# Side-chain swaps in a nanobody against a Burkholderia DUF3846 protein

A phenylalanine, set in a strand close to an arginine and a proline, marked the site on the DUF3846 domain-containing protein of Burkholderia pseudomallei that this nanobody was modelled against. All structures and binding effects here came from calculation rather than experiment.

Target sequence: MKVYLIDPYARTVSQGELAALNELDLLRSIYALLKCETIEAVRPLNSGVDIMYVDEDGLVGEQQAFFFCRLFPQVIAGRALWIGTTPDGGNCSPEMTLEYVRDHVVWNPSFDPLR

Starting nanobody: QVQLQESGGGLVQPGGSLRLSCAASGSLGWILIMGWYRQAPGKQRELVAAIFIQGITKYADSVKGRFTISRDNAKNTVYLQMNSLKPEDTAVYYCTADTDLDDRQYWGQGTQVTVSS

Modelled complex:
């Protein structure tokens, strides 16, 4: 399946591919891409069936890079994975285009309040 | 363009309290982070506290437990409640804001806090 990786360290939104045989392999791939220990799903406005997986504890710990999505008005620490959902609760390729996601990502704030 | 106006600084005795306020105005967009920095004479500017649009707060270790940051998103205003003040808290305190409109950090002109017997 197609996925979009939002990487505030590189300041990129890039298309990737996940080929998972089951839900457990998919979840492990998501953790590996996000490089975090826990994730949560958030739903951006006006994005159809699409969600983002984000680091659940990103803002609690020590932070290195941040981004903002205008469709989900919270500051997000670390990487996020943009992916589609199916009616039965699984994942699939995004409904939205890569350009749609890029157009709504802001690489601010640029400061780290902890240094 | 964003303008920040600090208020609430002044002279206070050790152990006293002050409350700083900072109002943001102009072309604001989303105000993602508001914060307070301070600079004592001859020292580097340092972060004191920050508050994110979703309400998460961060503090410098030197003020943790004594200072409380809060914000009123409807008024685009941030507050710093400073309790148990010490002479080493003496500095100019600057308000900051980050918005979604550009990658600039906006700074106020600063307010003097002096803690002296």

Numbering runs sequentially along each chain, not by an antibody scheme. That phenylalanine, the target's Phe68, initially met the binder's CDR1 and CDR3. CDR2 lay against the target's Leu59, Gln74 and Val75, while the target's C-terminal loop, Asn108 to Arg115, faced the CDRs and framework. Each trial was compared with the best design so far, called the parent.

## 1. L32V/R104V

L32V/R104V was predicted to boost binding and became the parent. In CDR1, the smaller Val32 kept leucine's contact with the target's Phe68. In CDR3, Arg104 had only grazed the target's Asn108, and valine made no lasting contact. The binder's Asp100 also settled against the target's Arg70. Neither swap could be credited separately.

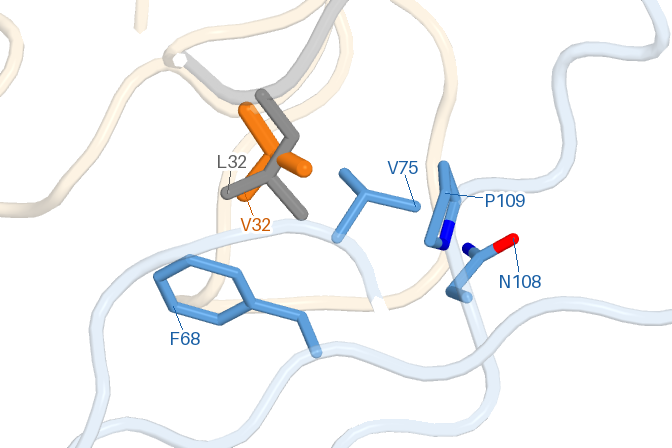
L32V near target Phe68, Val75, Asn108 and Pro109, with the old side chain gray, the new one orange and target residues blue. Here and below, any dashes link polar atoms that lie close in one sampled model; the discussion ignores those that don't recur across predictions.

## 2. D98W

D98W came out ahead in the prediction and was carried forward. Both side chains at this CDR3 position touched the target's Pro109, but a flat indole probably suited the proline ring better than a carboxylate. Elsewhere, the binder's Tyr37 reached the target's Pro113, and its Ile53 reached Phe68.

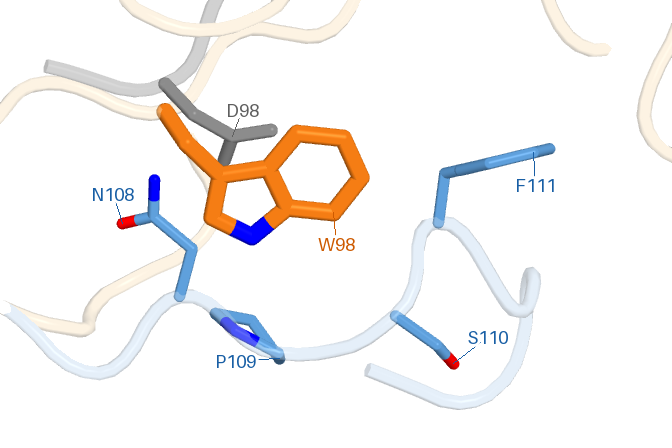
D98W beside target Asn108, Pro109, Ser110 and Phe111.

## 3. W30R/W98G

The W30R/W98G variant was far less likely to bind, by the model, and was dropped. Trp30 in CDR1 had covered the target's Phe68 and Pro73, and Trp98 its Pro109. Without these indoles the nanobody could not be placed reliably, plausibly because neither arginine nor glycine could cover those nonpolar rings as well.

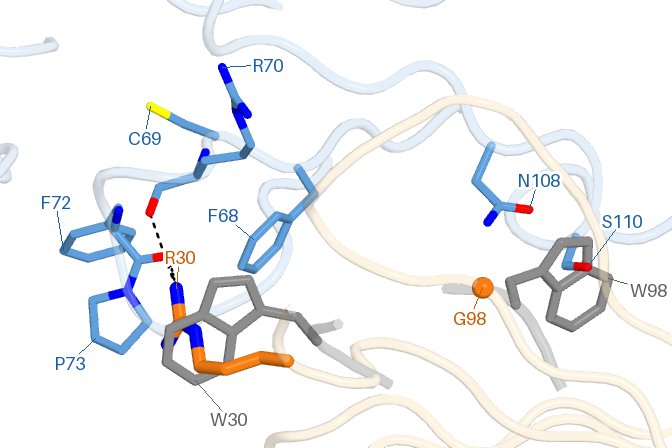
W30R/W98G with target Phe68, Arg70, Pro73 and Asn108.

## 4. V32Y/K58V

V32Y/K58V fell behind the parent in the prediction. Tyr32 extended from the target's Phe68 to Pro73, Gln74 and Val75, and hydrogen-bonded to the backbone of Cys69 and Phe72. In CDR2, Val58 traded lysine's hydrogen bond to the target's Leu59 backbone for contact with Pro113. The binder's Tyr37 and Ile53 lost the contacts gained in trial 2, so tyrosine's wider reach may have come at its neighbours' expense.

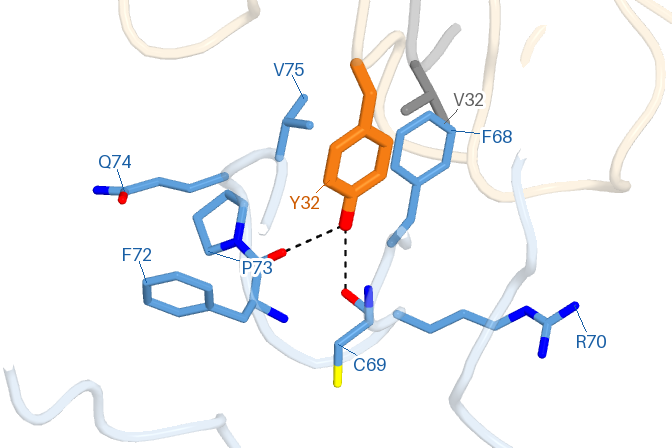
V32Y among target Phe68, Cys69, Phe72, Pro73, Gln74 and Val75.

## 5. F52R

F52R was predicted to diminish binding sharply, and the parent stayed. Phe52 in CDR2 had nestled against the target's Leu59, Val75 and Phe111, whereas arginine yielded no dependable complex. This single swap probably both removed a well-fitted ring and put a charge on a hydrophobic patch.

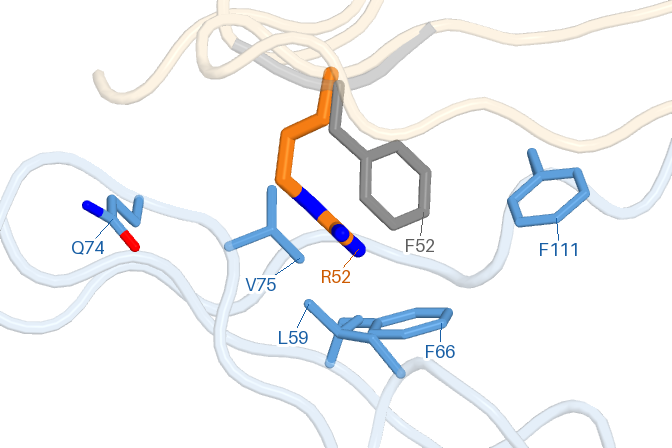
F52R, laid onto the parent's pose, near target Leu59, Phe66, Val75 and Phe111.

## 6. V32F/F52I

V32F/F52I came out far behind in the prediction and was discarded. The binder's Val32 had touched the target's Phe68, and its Phe52 the patch around Leu59 and Val75; the variant's placement was uncertain. Both replacements were nonpolar, suggesting a problem of shape: too much bulk at 32, a missing ring at 52, or both.

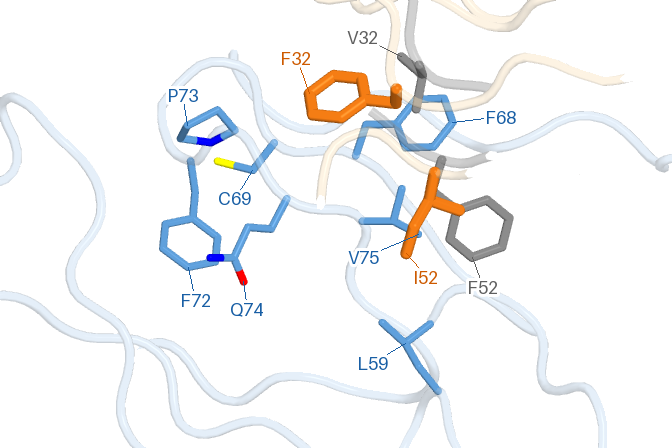
V32F/F52I with target Leu59, Phe68, Pro73 and Val75.

## 7. I33T/D100E

By the model, I33T/D100E was less likely to bind than the parent, which was retained. In CDR1, Ile33 had brushed the target's Val75, while threonine touched Phe111. In CDR3, Glu100 preserved aspartate's contact with the target's Phe68, its salt bridge to Arg70 and its backbone hydrogen bond to that arginine. Beyond the binder's Ile53 leaving Phe68, the contacts explained little.

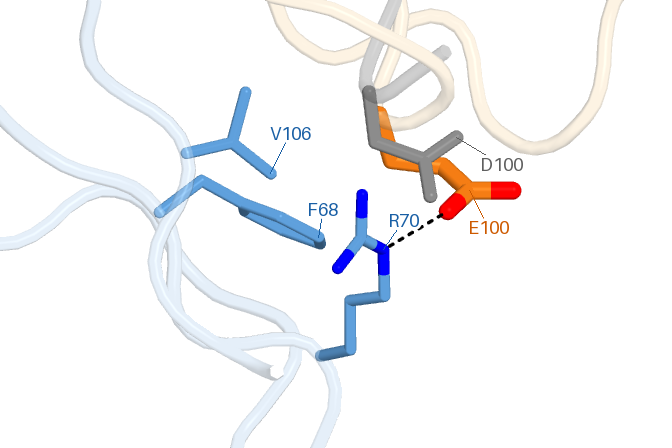
D100E beside target Phe68, Arg70 and Val106.

## 8. V32I/I33S

V32I/I33S left predicted binding about unchanged and was not adopted. Ile32 met the target's Phe68 as valine had, and Ser33 gave up only a marginal contact with Val75. The binder's Trp98 gained the target's Phe67, Phe68 and Val75, while its Tyr37 lost Pro113. Position 33 apparently tolerated a small polar residue in this setting.

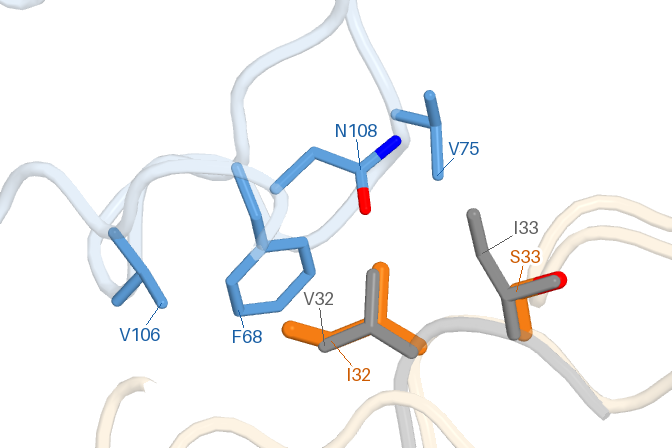
V32I/I33S near target Phe68, Val75, Val106 and Asn108.

## 9. Q105Y

Q105Y made the nanobody more likely to bind, by the model, and gave the next parent. Glutamine at this CDR3 position had no stable partner. Tyrosine hydrogen-bonded to the target's Asn108 and lay against Pro109 and Pro113, which the binder's framework Trp107 now also touched. A ring probably suited this proline-rich loop better than a flexible amide.

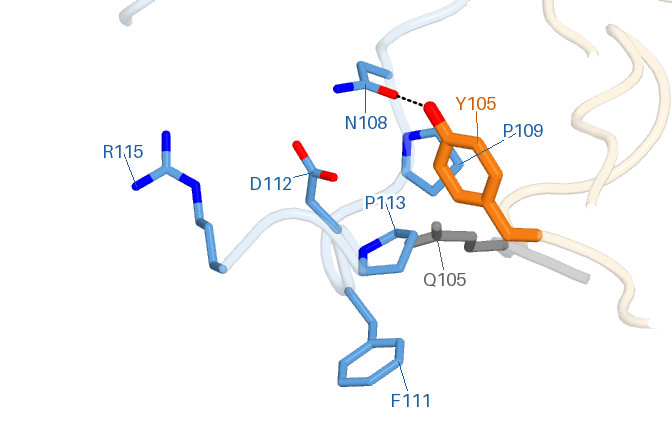
Q105Y with target Asn108, Pro109, Phe111 and Pro113.

## 10. Q54S/V104F

Q54S/V104F was predicted to diminish binding greatly and was set aside. Gln54 in CDR2 had rested on the target's Gln74 and Val75 and hydrogen-bonded to the Val75 backbone; serine only skimmed Gln74. Position 104 remained marginal to the target's Pro109 with either side chain. Serine's shorter reach was the likelier cause, although it was not tested alone.

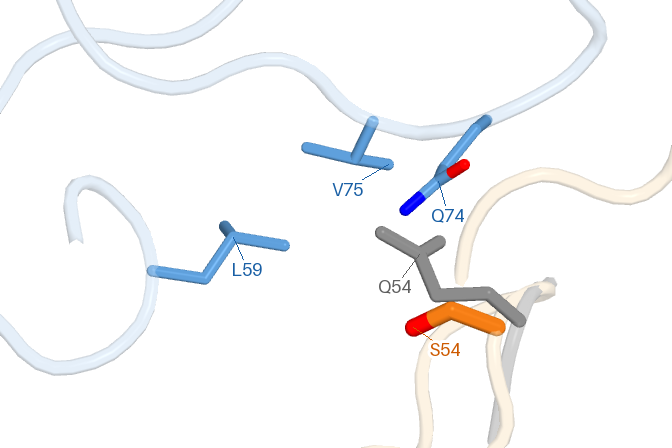
Q54S beside target Leu59, Gln74 and Val75.

## 11. V32G/F52L

The prediction put V32G/F52L far behind the parent. Gly32, lacking a side chain, scarcely reached the target's Phe68, although Leu52 still met Leu59 and Val75. The binder's Trp98 gained Phe68, but its Leu47, Ile53 and Gln54 lost contact with the target's Leu114, Phe68 and Val75, respectively. Shrinking both residues seemed to loosen the surrounding interface.

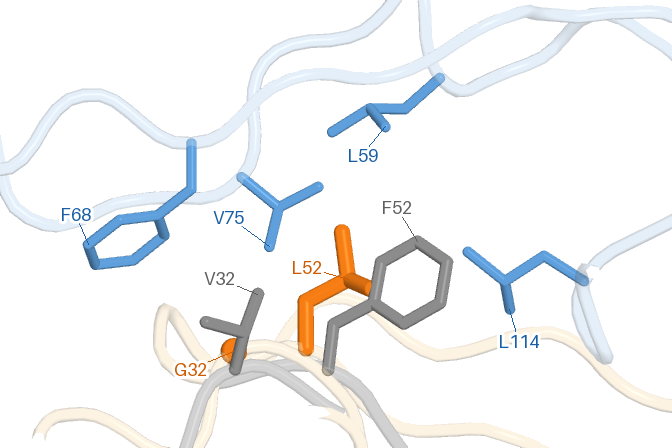
V32G/F52L with target Leu59, Phe68, Val75 and Leu114.

## 12. W30I

With W30I, the nanobody was much less likely to bind, by the model, so the parent stood. Tryptophan had spanned the target's Phe68 and Pro73, whereas isoleucine reached only Phe68. Together with trial 3, this suggested that position 30 needed a broad ring, with hydrophobicity alone insufficient.

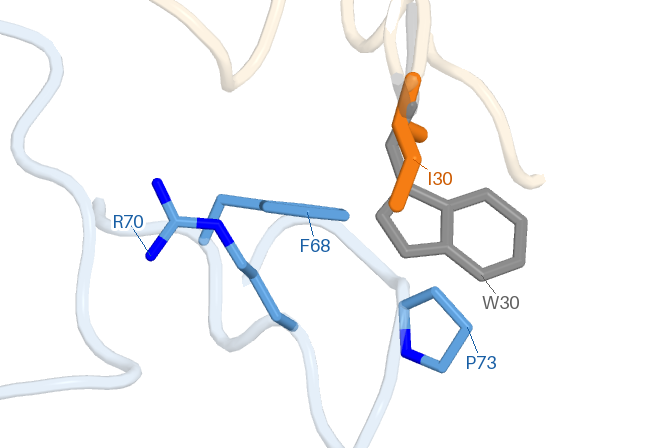
W30I near target Phe68, Arg70 and Pro73.

## 13. I53V/D100S

I53V/D100S was predicted to diminish binding steeply and was not kept. Ile53 in CDR2 had touched the target's Phe68 and Gln74, and the binder's Asp100 had paired with the target's Arg70. No reliable arrangement emerged for the variant. Serine could not form the salt bridge, a plausible cause, though the shorter valine may have contributed.

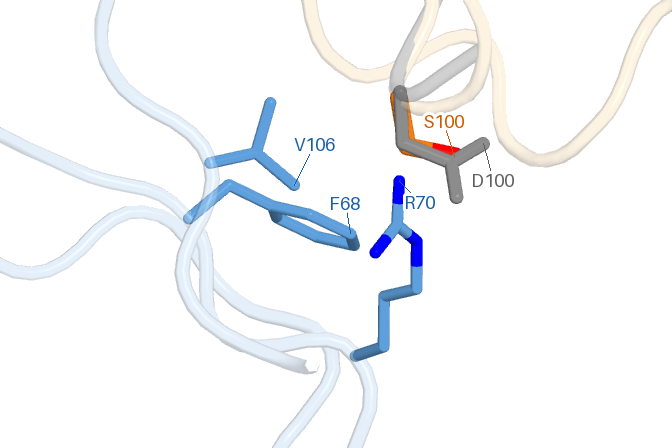
D100S, laid onto the parent's pose, beside target Phe68, Arg70 and Val106.

## 14. I56P/Y105V

I56P/Y105V came out ahead in the prediction and replaced the parent. Pro56 kept isoleucine's contact with the target's Leu59 and may have stiffened CDR2. The binder's Val105 gave up the target's Asn108 and Pro113 but kept Pro109 and gained Phe111. Around the target's terminal loop, the binder's Ile33 replaced its Tyr37 and Trp107 on Pro113, while Tyr37 met Phe111 and hydrogen-bonded to the Asp112 backbone. Tyrosine's hydrogen bond at 105 thus seemed dispensable, but neither swap was isolated.

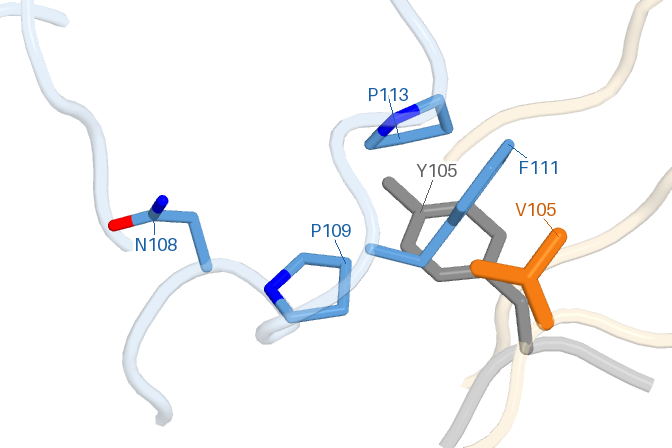
Y105V with target Asn108, Pro109, Phe111 and Pro113.

## 15. K58Q

K58Q fell far behind in the prediction and was dropped. The binder's Lys58 had lain against the target's Leu114; glutamine instead touched and hydrogen-bonded to Gln63. The new bond evidently did not compensate. Lysine's long chain or its charge may have mattered, consistent with the setback involving valine in trial 4.

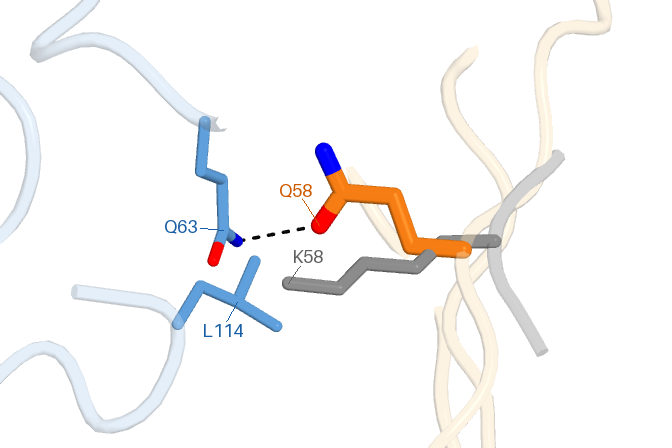
K58Q with target Gln63 and Leu114.

## 16. V32A/F52R

By the model, V32A/F52R was far less likely to bind, and the parent remained. The binder's Val32 had contacted the target's Phe68, and its Phe52 had met Leu59, Val75 and Leu114. The variant lacked a trustworthy placement. Since F52R alone had done the same in trial 5, little could be inferred about alanine.

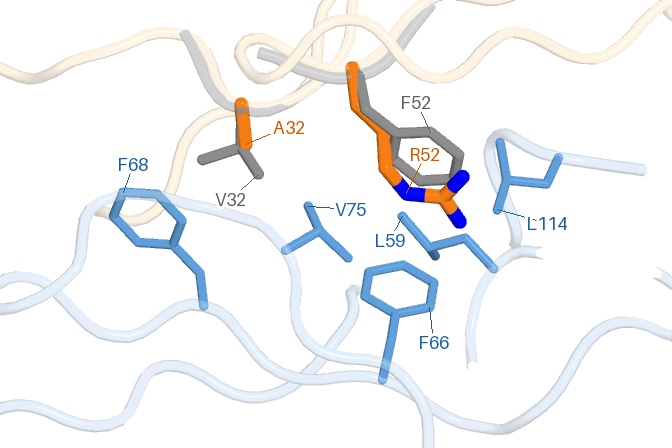
V32A/F52R, laid onto the parent's pose, near target Leu59, Phe68, Val75 and Leu114.

## 17. D100P/D103F

D100P/D103F was predicted to diminish binding severely and was discarded. In CDR3, Asp100 had engaged the target's Arg70, while Asp103 touched Pro109 and hydrogen-bonded to the side chain and backbone of Ser110. The variant could not be positioned with confidence. Both carboxylates were gone, and proline may also have distorted the loop.

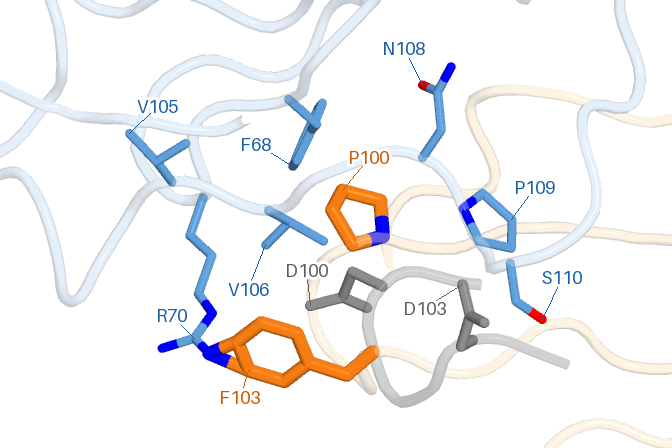
D100P/D103F with target Phe68, Arg70, Pro109 and Ser110.

## Final design

The best design came from trial 14 and carried L32V/I56P/D98W/R104V/Q105V. It came out far ahead of the starting nanobody in the prediction, with a confidently modelled interface.

Final nanobody: QVQLQESGGGLVQPGGSLRLSCAASGSLGWIVIMGWYRQAPGKQRELVAAIFIQGPTKYADSVKGRFTISRDNAKNTVYLQMNSLKPEDTAVYYCTAWTDLDDVVYWGQGTQVTVSS

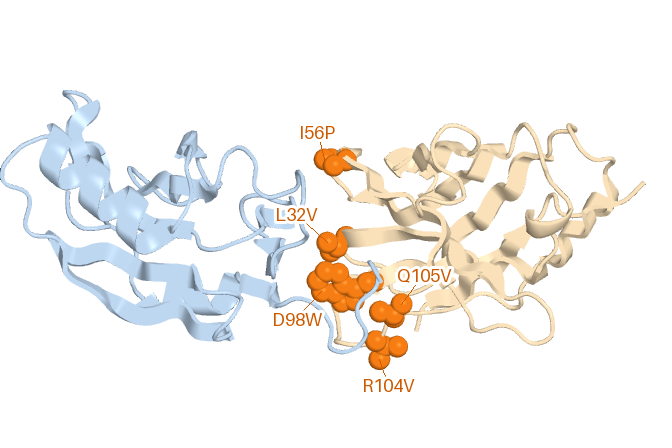
The final complex, with the target pale blue, the binder pale orange and side chains differing from the start as orange spheres.

## What this target wants from a binder

The predictions favored large aromatics on the target's nonpolar patches: binder Trp30 across Phe68 and Pro73, Phe52 against Leu59, Val75 and Leu114, and Trp98 along Phe66 and the stretch from Val106 to Pro109. Single swaps supported each, as they did the binder's Lys58 beside the target's Leu114.

Paired swaps pointed, less firmly, to a medium aliphatic residue at binder position 32 and to keeping three polar anchors: Asp100 for the target's Arg70, Gln54 for its Val75 backbone and Asp103 for its Ser110. The target's terminal loop accepted tyrosine at binder position 105, or valine there alongside Pro56, with the framework's Tyr37, Arg45, Leu47 and Trp107 completing the final interface.

The predictions argued against replacing the binder's aromatics at 30 and 52 with aliphatic or charged residues, shortening Lys58 or removing the polar anchors. Variants with a ring at 32 also fared worse, even when it added hydrogen bonds.